Mutating an antibody Fv against the molybdopterin synthase sulfur carrier subunit

Our target was the molybdopterin synthase sulfur carrier subunit from Pseudomonadota: MAKVVFTSGFARRYTGGVREFEVEAKNLRGVLKAMDALFPGLGAHLEEETTVAINGEYHETGYFQPVPPGAEVFFIPRIEGG

We started from this Fv, numbered sequentially along each chain: VH: DVQLQESGPSLVKPSQTLSLTCSVTGDSITRGKWSWIRKFPGNRLEYMGYVHSGGYADYNPSLKSRISITRDTSKNQYYLDLNSVTTEDTATYYCANGAGLYWGQGTLVTVSA VL: DIVLTQSPATLSVTPGNSVSLSCRASQSVGTVLHWYQQKSHESPRLLIKYASTLMSGIPSRFSGSGSGTDFTLSINSVETEDFGMYFCQQRSWDSMTFGGGTKLEIK

Structure prediction before any mutation:
């Protein structure tokens, strides 16, 4: 199980204000898939609008970035830029 | 400016492999998703699949047994291979970025004996 | 697989009148639904992303609405350059499909 965490603003917009979820996933692709199953369309918003920290370390790697058992996966809104 | 350009044969025989190249300028294919879409006679669009920044590809389930989308980052190109074509694969083939904002001009591929 | 059903298949309209095009999804796509226009001999052009966000450079007579399974593209006061095909597209993170299209033609 991994613990998925959102900021308050992102949660208010997309998950009805719930900031924390527990999902069964082995890598980042699995996390995105699990969240999209709970909230249709959320996977697309996560890919486009956020960056991710796994156990406090930022990753911009592809879908196969490992998510260790018990990891905290924190999605942080990306600041819009050119 | 981002530009995409399809290239490849305009005629392919049944049972052969259709192979197309998308050349991308103005952006790097190492970032984002890069997709193939086709338009059949009769104006129906079909999403075929994409290759992602890590080289990971994902495909329309209806095609997954015979499609491959690959890339060459040194050439900034990505490719479509569609195996075992039939006349039903006759279509205009487009490459596009994942957001659907930039499209190639399209290339008509006819599958005929 | 998510099926998008567009209706009507053909819509005949006199320029100056307003129209609405329907797209219905077989299961919820949230707001991840996009609208494209394709004129003869052109590539598709993205009009609206995420159900209602009008793309830069698209005339304000175009608007989109809906969420979940039922989506509408509206064109207020159709102009002659608006005739052509209109497609909806859903994009779940690991799936993407297009509707069958609506042909907008002069009455």
């Amino acid at each position: 199980m991994a613990k998925v965490v959102f900021t308050s603003g992102f949660a208010r917009r997309y998950t009805g204000g719930v900031r924390e979820f527990e999902v069964e996933a082995k890598n980042l692709r699995g996390v995105l898939k699990a969240m999209d199953a709970l909230f249709p369309g959320l996977g697309a918003h996560l890919e486009e609008e956020t960056t991710v920290a796994i156990n406090g370390e930022y990753h911009e790697t592809g879908y196969f970035q490992p998510v260790p058992p018990g990891a905290e996966v924190f999605f942080i809104p990306r600041i819009e830029g050119g | 400016d981002v530009q995409l350009q399809e290239s490849g044969p305009s005629l392919v025989k049944p049972s052969q492999t259709l192979s197309l190249t998308c050349s991308v300028t103005g952006d790097s294919i190492t970032r984002g998703k890069w997709s193939w879409i086709r338009k059949f006679p009769g104006n129906r669009l079909e999403y075929m699949g994409y290759v992602h920044s890590g080289g990971y590809a994902d495909y329309n389930p209806s095609l997954k047994s015979r499609i491959s989308i690959t890339r060459d980052t040194s050439k900034n190109q990505y490719y479509l291979d569609l195996n075992s074509v039939t006349t039903e694969d006759t279509a205009t083939y487009y490459c596009a970025n994942g957001a659907g904002l930039y499209w190639g001009q399209g290339t008509l591929v006819t599958v005929s004996a | 697989d998510i099926v998008l059903t567009q209706s009507p298949a053909t819509l005949s309209v006199t320029p100056g009148n307003s129209v609405s095009l329907s797209c219905r999804a077989s299961q919820s796509v949230g707001t991840v639904l996009h609208w494209y226009q394709q004129k003869s001999h052109e590539s598709p052009r993205l009009l609206i992303k995420y159900a209602s966000t009008l793309m830069s450079g698209i005339p304000s007579r175009f608007s989109g609405s809906g969420s979940g399974t039922d989506f509408t593209l509206s064109i207020n006061s159709v102009e002659t350059e608006d005739f052509g095909m209109y497609f909806c597209q859903q994009r779940s993170w690991d799936s993407m499909t297009f509707g069958g299209g609506t042909k907008l033609e002069i009455k």

Every structure and outcome here was predicted by computation, and none was measured.

Introduced into the binder, light-chain Y50M/W93L left predicted affinity about the same. In CDR-L2, Met50 still touched target His45 but lost the tyrosine's packing and hydrogen bond with Glu48. In CDR-L3, Trp93 had spread across target Arg29, Leu32, Lys33, Asp36, Gly43 and Tyr63. Leucine covered less, but made a backbone hydrogen bond to Arg29, while light-chain Asp94 gained a salt bridge to target Lys33. Gains perhaps offset losses, and we kept the starting design as the parent.

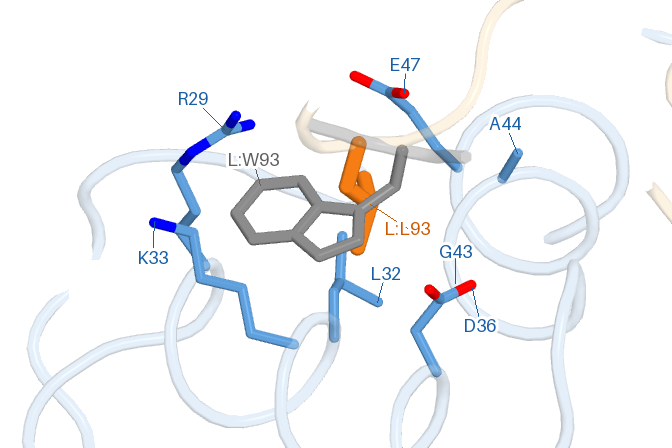
Light-chain W93L near target Arg29, Leu32, Lys33 and Asp36, with the old side chain gray, the new one orange and target residues blue. Only one of the repeated predictions is pictured each time, with dashes for its possible hydrogen bonds; the text goes by what most predictions agree on, which may be fewer bonds.

Heavy-chain Y56I with light-chain Y50M/W93Q likely made a poorer binder than the parent. The complex could not be placed reliably. Heavy-chain Tyr56, in CDR-H2, had hydrogen-bonded to target Arg29 and rested against Tyr63 and Phe64. Since Y50M had just been tolerated, suspicion fell on the other mutations. Polar glutamine may have been a poor cover for target Leu32.

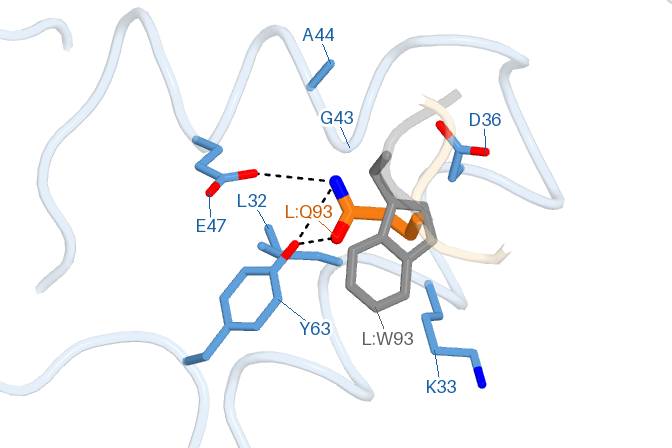
Light-chain W93Q near target Leu32, Lys33, Asp36 and Tyr63.

When heavy-chain Y56E/A99R and light-chain Y50W were applied, predicted binding went up. Glu56 retained only the contact with target Phe64. In CDR-H3, Arg99 reached a salt bridge with target Glu80, where alanine had made no lasting contact. Light-chain Trp50 gave up the hydrogen bond to Glu48, but its broader ring lay over Ala44 as well as His45 and Glu48. This variant alone could not apportion the credit, and we carried all three mutations into the new parent.

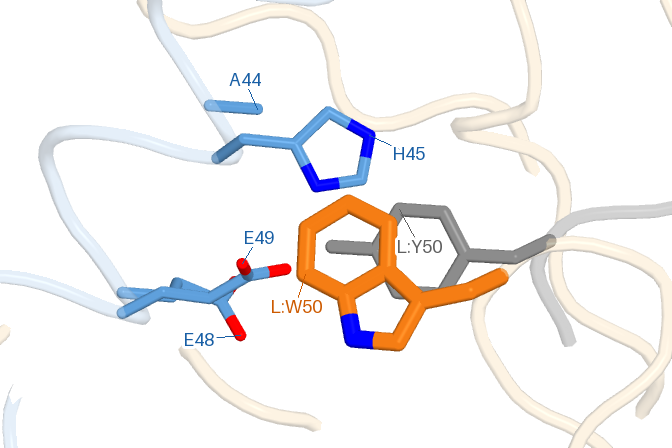
Light-chain Y50W beside target Ala44, His45, Glu48 and Glu49.

The binder bearing heavy-chain S53Y and light-chain W50V was predicted to engage the target far less tightly than the parent. No dependable structure emerged. Ser53, in CDR-H2, had only grazed the target loop at Thr61 and Gly62, where a tyrosine might not fit. Valine was probably too short to replace the tryptophan on the helix around His45. Either could have been responsible.

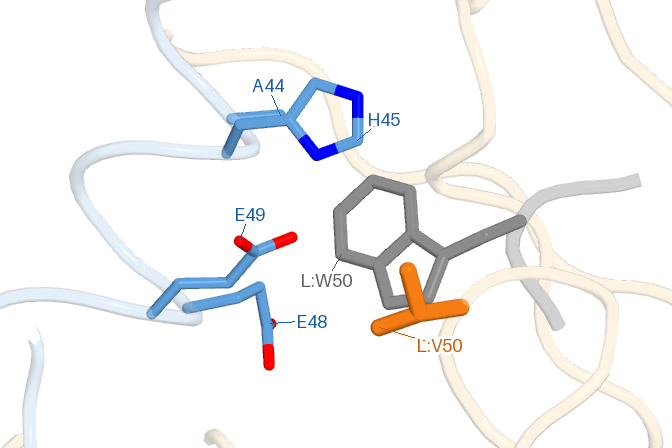
Light-chain W50V beside target Ala44, His45, Glu48 and Glu49.

As for heavy-chain D58E with light-chain R91T, predicted binding was essentially unaffected. In CDR-H2, the longer Glu58 preserved the salt bridge to target Arg29. Thr91, in CDR-L3, lost the arginine's salt bridge to target Glu48, but light-chain Lys49 took it over, which may have compensated. The parent stayed.

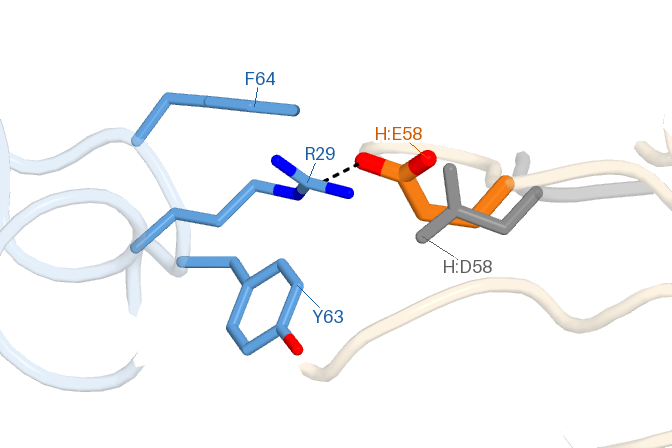
Heavy-chain D58E near target Arg29, Tyr63 and Phe64.

Reverting with heavy-chain R99A and light-chain W50Y gave a predicted affinity that was roughly conserved. The salt bridge to target Glu80 vanished, while Tyr50 traded the Ala44 contact for its old hydrogen bond to Glu48. Notice that this variant differed from the start only by heavy-chain Y56E. That mutation thus appeared to carry much of the earlier gain, although its reduced contacts did not explain why. We kept the parent, with Arg99 and Trp50.

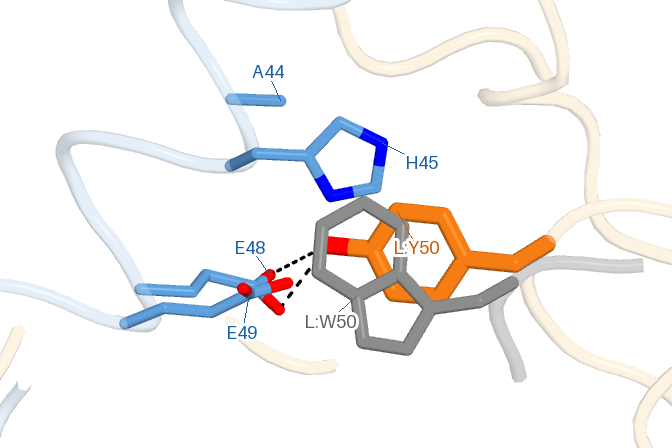
Light-chain W50Y beside target Ala44, His45, Glu48 and Glu49.

Heavy-chain H52M/D58V was likely on par with the parent. Both positions lay in CDR-H2. Methionine rested against target Tyr63 as histidine had, so a ring did not seem necessary there. Valine abandoned the salt bridge to target Arg29 at no evident cost, perhaps because an exposed ion pair gains little over contact with water. Neither mutation was kept.

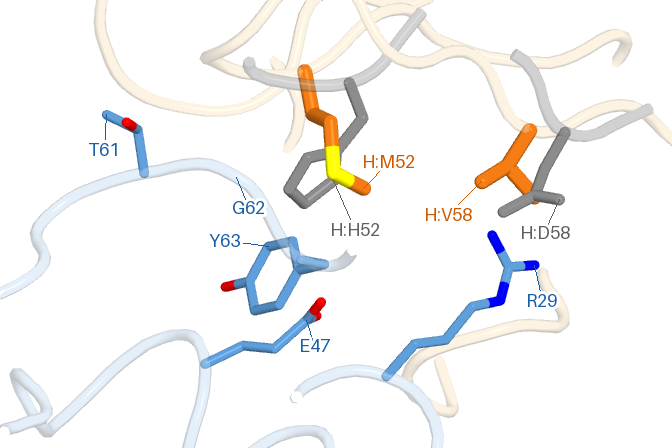
Heavy-chain H52M/D58V near target Arg29, Glu47, Thr61, Gly62 and Tyr63.

With heavy-chain Y50N/D58G applied, modelled binding stayed about flat. Asn50 lost the tyrosine's contact with target Tyr63, and Gly58 offered nothing to Arg29. Heavy-chain Lys33 also stopped leaning on Tyr63. This side of CDR-H2 looked forgiving, and the parent stood.

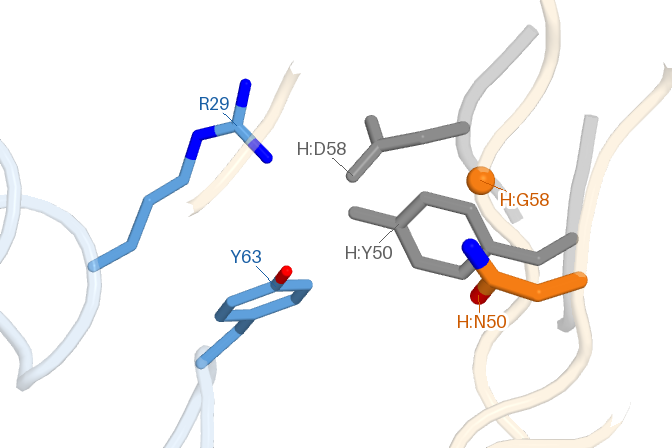
Heavy-chain Y50N/D58G near target Arg29 and Tyr63.

The variant carrying heavy-chain D58F and light-chain S28L/T31S was expected to bind about as tightly as the parent. Phe58 exchanged the Arg29 salt bridge for packing against target Tyr63, which lost its contacts with heavy-chain Lys33. In CDR-L1, Leu28 met target Pro40 as serine had, while Ser31 lost the threonine's hydrogen bond to His45. The added hydrophobic bulk brought no net benefit, so we left it behind.

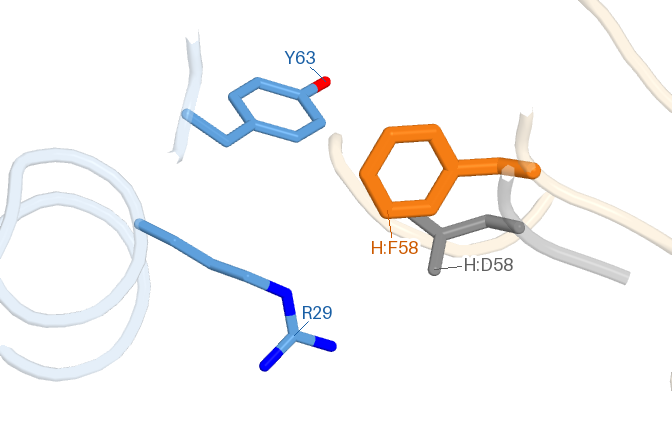
Heavy-chain D58F near target Arg29 and Tyr63.

In the case of heavy-chain E56Y/R99N with light-chain W93E, predicted binding suffered. The binding geometry became uncertain. This variant undid the apparently useful Glu56, removed the arginine that had paired with target Glu80, and put a charge in place of Trp93. Glutamate there might have suited target Arg29 and Lys33, but it would also have approached Asp36 and surrendered the ring's broad surface. We could not separate these effects.

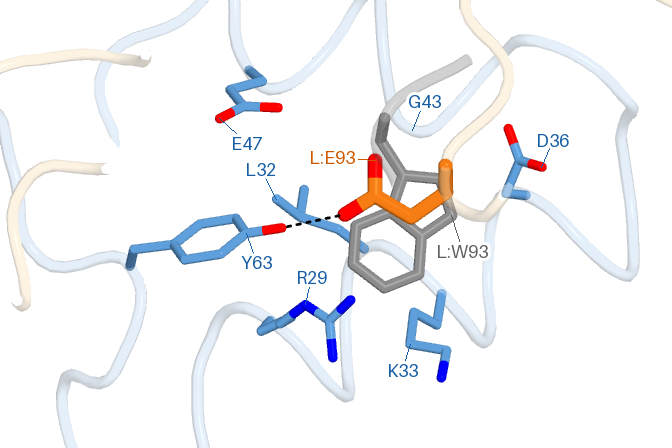
Light-chain W93E near target Arg29, Leu32, Lys33 and Asp36.

Introducing heavy-chain S53P and light-chain V32S gave a greatly improved predicted affinity. Surprisingly, neither new residue did much directly. Pro53 had no persistent target contact, and Ser32, in CDR-L1, only brushed Gly41 and Ala44, against which valine had sat. However, light-chain Trp50 gained packing and a hydrogen bond with target Glu49. Perhaps the smaller serine let the helix settle closer, or proline stiffened CDR-H2. Both mutations entered the new parent.

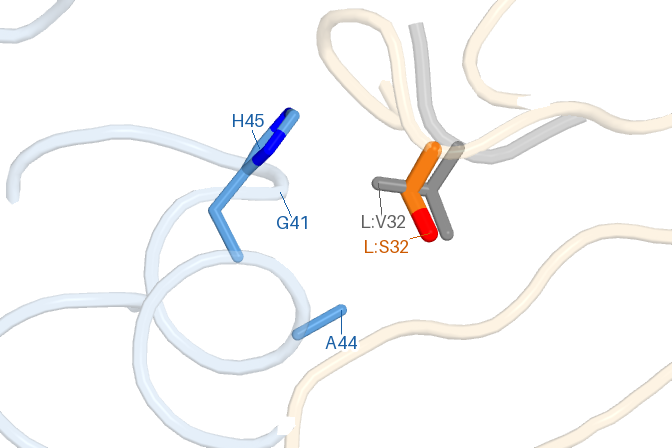
Light-chain V32S beside target Gly41, Ala44 and His45.

Heavy-chain R99Q/L101W with light-chain S28G likely made a far poorer binder than this parent. Arg99 had by now been hydrogen-bonding to the backbone of target Glu48, despite the like charge of Arg78 nearby, and glutamine hardly reached Glu48. Trp101, in CDR-H3, added bulk without finding the target, and Gly28 loosened the contact with Pro40. Light-chain Trp50 also lost its hold on Glu49. That contact had arrived with the last gain, hinting that it mattered, though no single mutation could be blamed.

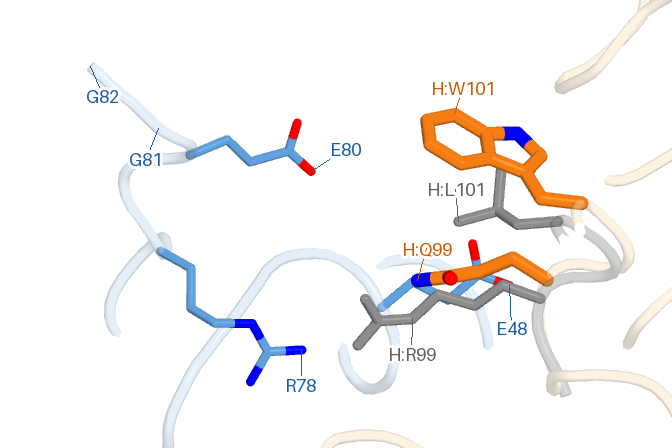
Heavy-chain R99Q/L101W near target Glu48, Arg78 and Glu80.

When light-chain G30S/S32E was applied, predicted binding went down sharply. There was no trustworthy pose to inspect. In the parent, these small CDR-L1 residues had skimmed target Pro40, Gly41 and Ala44. A glutamate may have been too large and too charged for that spot, or the loop may have needed glycine's backbone freedom.

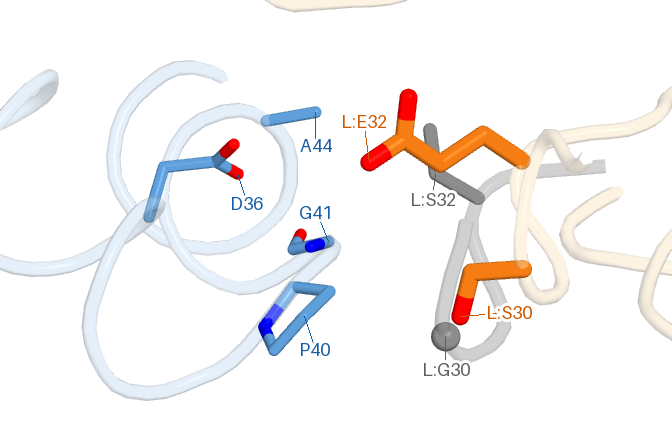
Light-chain G30S/S32E near target Asp36, Pro40, Gly41 and Ala44.

The binder bearing light-chain S95G/M96S was predicted to engage the target more tightly than the parent. Neither CDR-L3 position made sustained contact before or after, so contacts could not explain the gain. Smaller residues may have helped the loop present nearby Trp93. This variant became the parent.

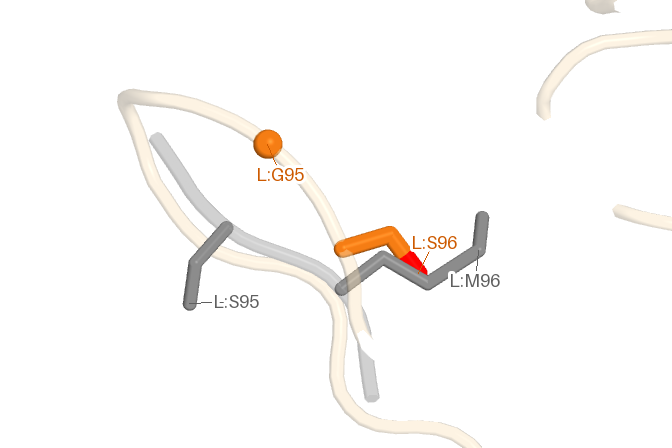
Light-chain S95G/M96S, with no target residue close enough to be drawn.

On the matter of light-chain G30Y/W50Q, predicted binding suffered badly. The complex was too uncertain to interpret. Tyrosine put a large ring where glycine had lain beside target Pro40 and Gly41. Glutamine removed the ring that had covered Ala44, His45, Glu48 and Glu49. Crowding, lost packing or both could have been at work.

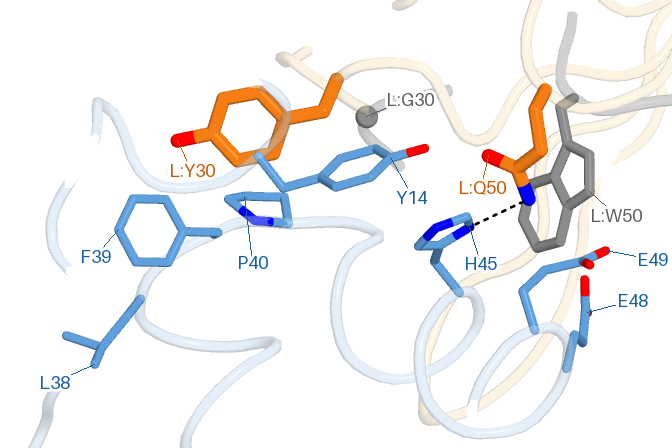
Light-chain G30Y/W50Q near target Phe39, Pro40, His45, Glu48 and Glu49.

The best design therefore combined heavy-chain S53P/Y56E/A99R with light-chain V32S/Y50W/S95G/M96S. It had a confidently modelled interface and was predicted to bind far better than the start: VH: DVQLQESGPSLVKPSQTLSLTCSVTGDSITRGKWSWIRKFPGNRLEYMGYVHPGGEADYNPSLKSRISITRDTSKNQYYLDLNSVTTEDTATYYCANGRGLYWGQGTLVTVSA VL: DIVLTQSPATLSVTPGNSVSLSCRASQSVGTSLHWYQQKSHESPRLLIKWASTLMSGIPSRFSGSGSGTDFTLSINSVETEDFGMYFCQQRSWDGSTFGGGTKLEIK

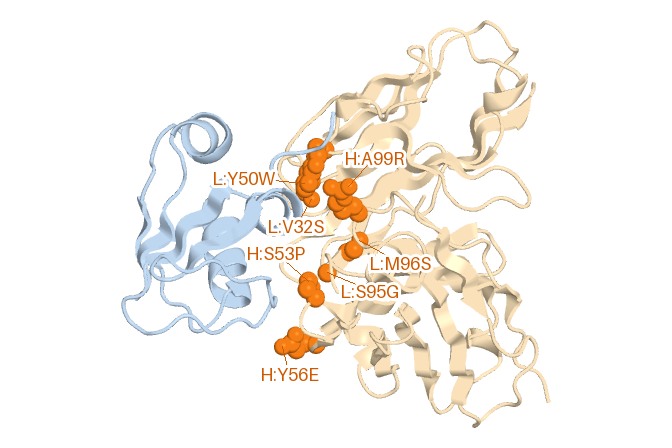
The whole final complex, with the target pale blue, the binder pale orange and side chains that differ from the start as orange spheres.

So what did this target want? The predictions favored large, mostly nonpolar side chains on its helices. Light-chain Trp50 covered Ala44 and His45 and reached Glu48 and Glu49, while light-chain Trp93 covered Arg29, Leu32, Lys33 and Asp36. Tyrosine or methionine at 50 and leucine at 93 were tolerated in earlier parents. Around these anchors, heavy-chain Lys33, light-chain Arg91 and light-chain Lys49 supplied positive partners for target Glu47, Glu48 and Glu80, respectively. Heavy-chain Arg99 ended up against Glu48, and light-chain Thr31 hydrogen-bonded to His45.

The predictions also favored glutamate at heavy-chain 56, beside target Phe64, proline at heavy-chain 53, beside Thr61, and small residues at light-chain 30, 32, 95 and 96. Heavy-chain 58 accepted varied chemistry. They argued against valine or glutamine at light-chain 50, glutamine or glutamate at light-chain 93, and added bulk or charge at light-chain 30 and 32, facing target Pro40 and Gly41. Bulky rings at heavy-chain 53 and 101 were also suspect. Each warning came from mutations made together, so it remained an inference.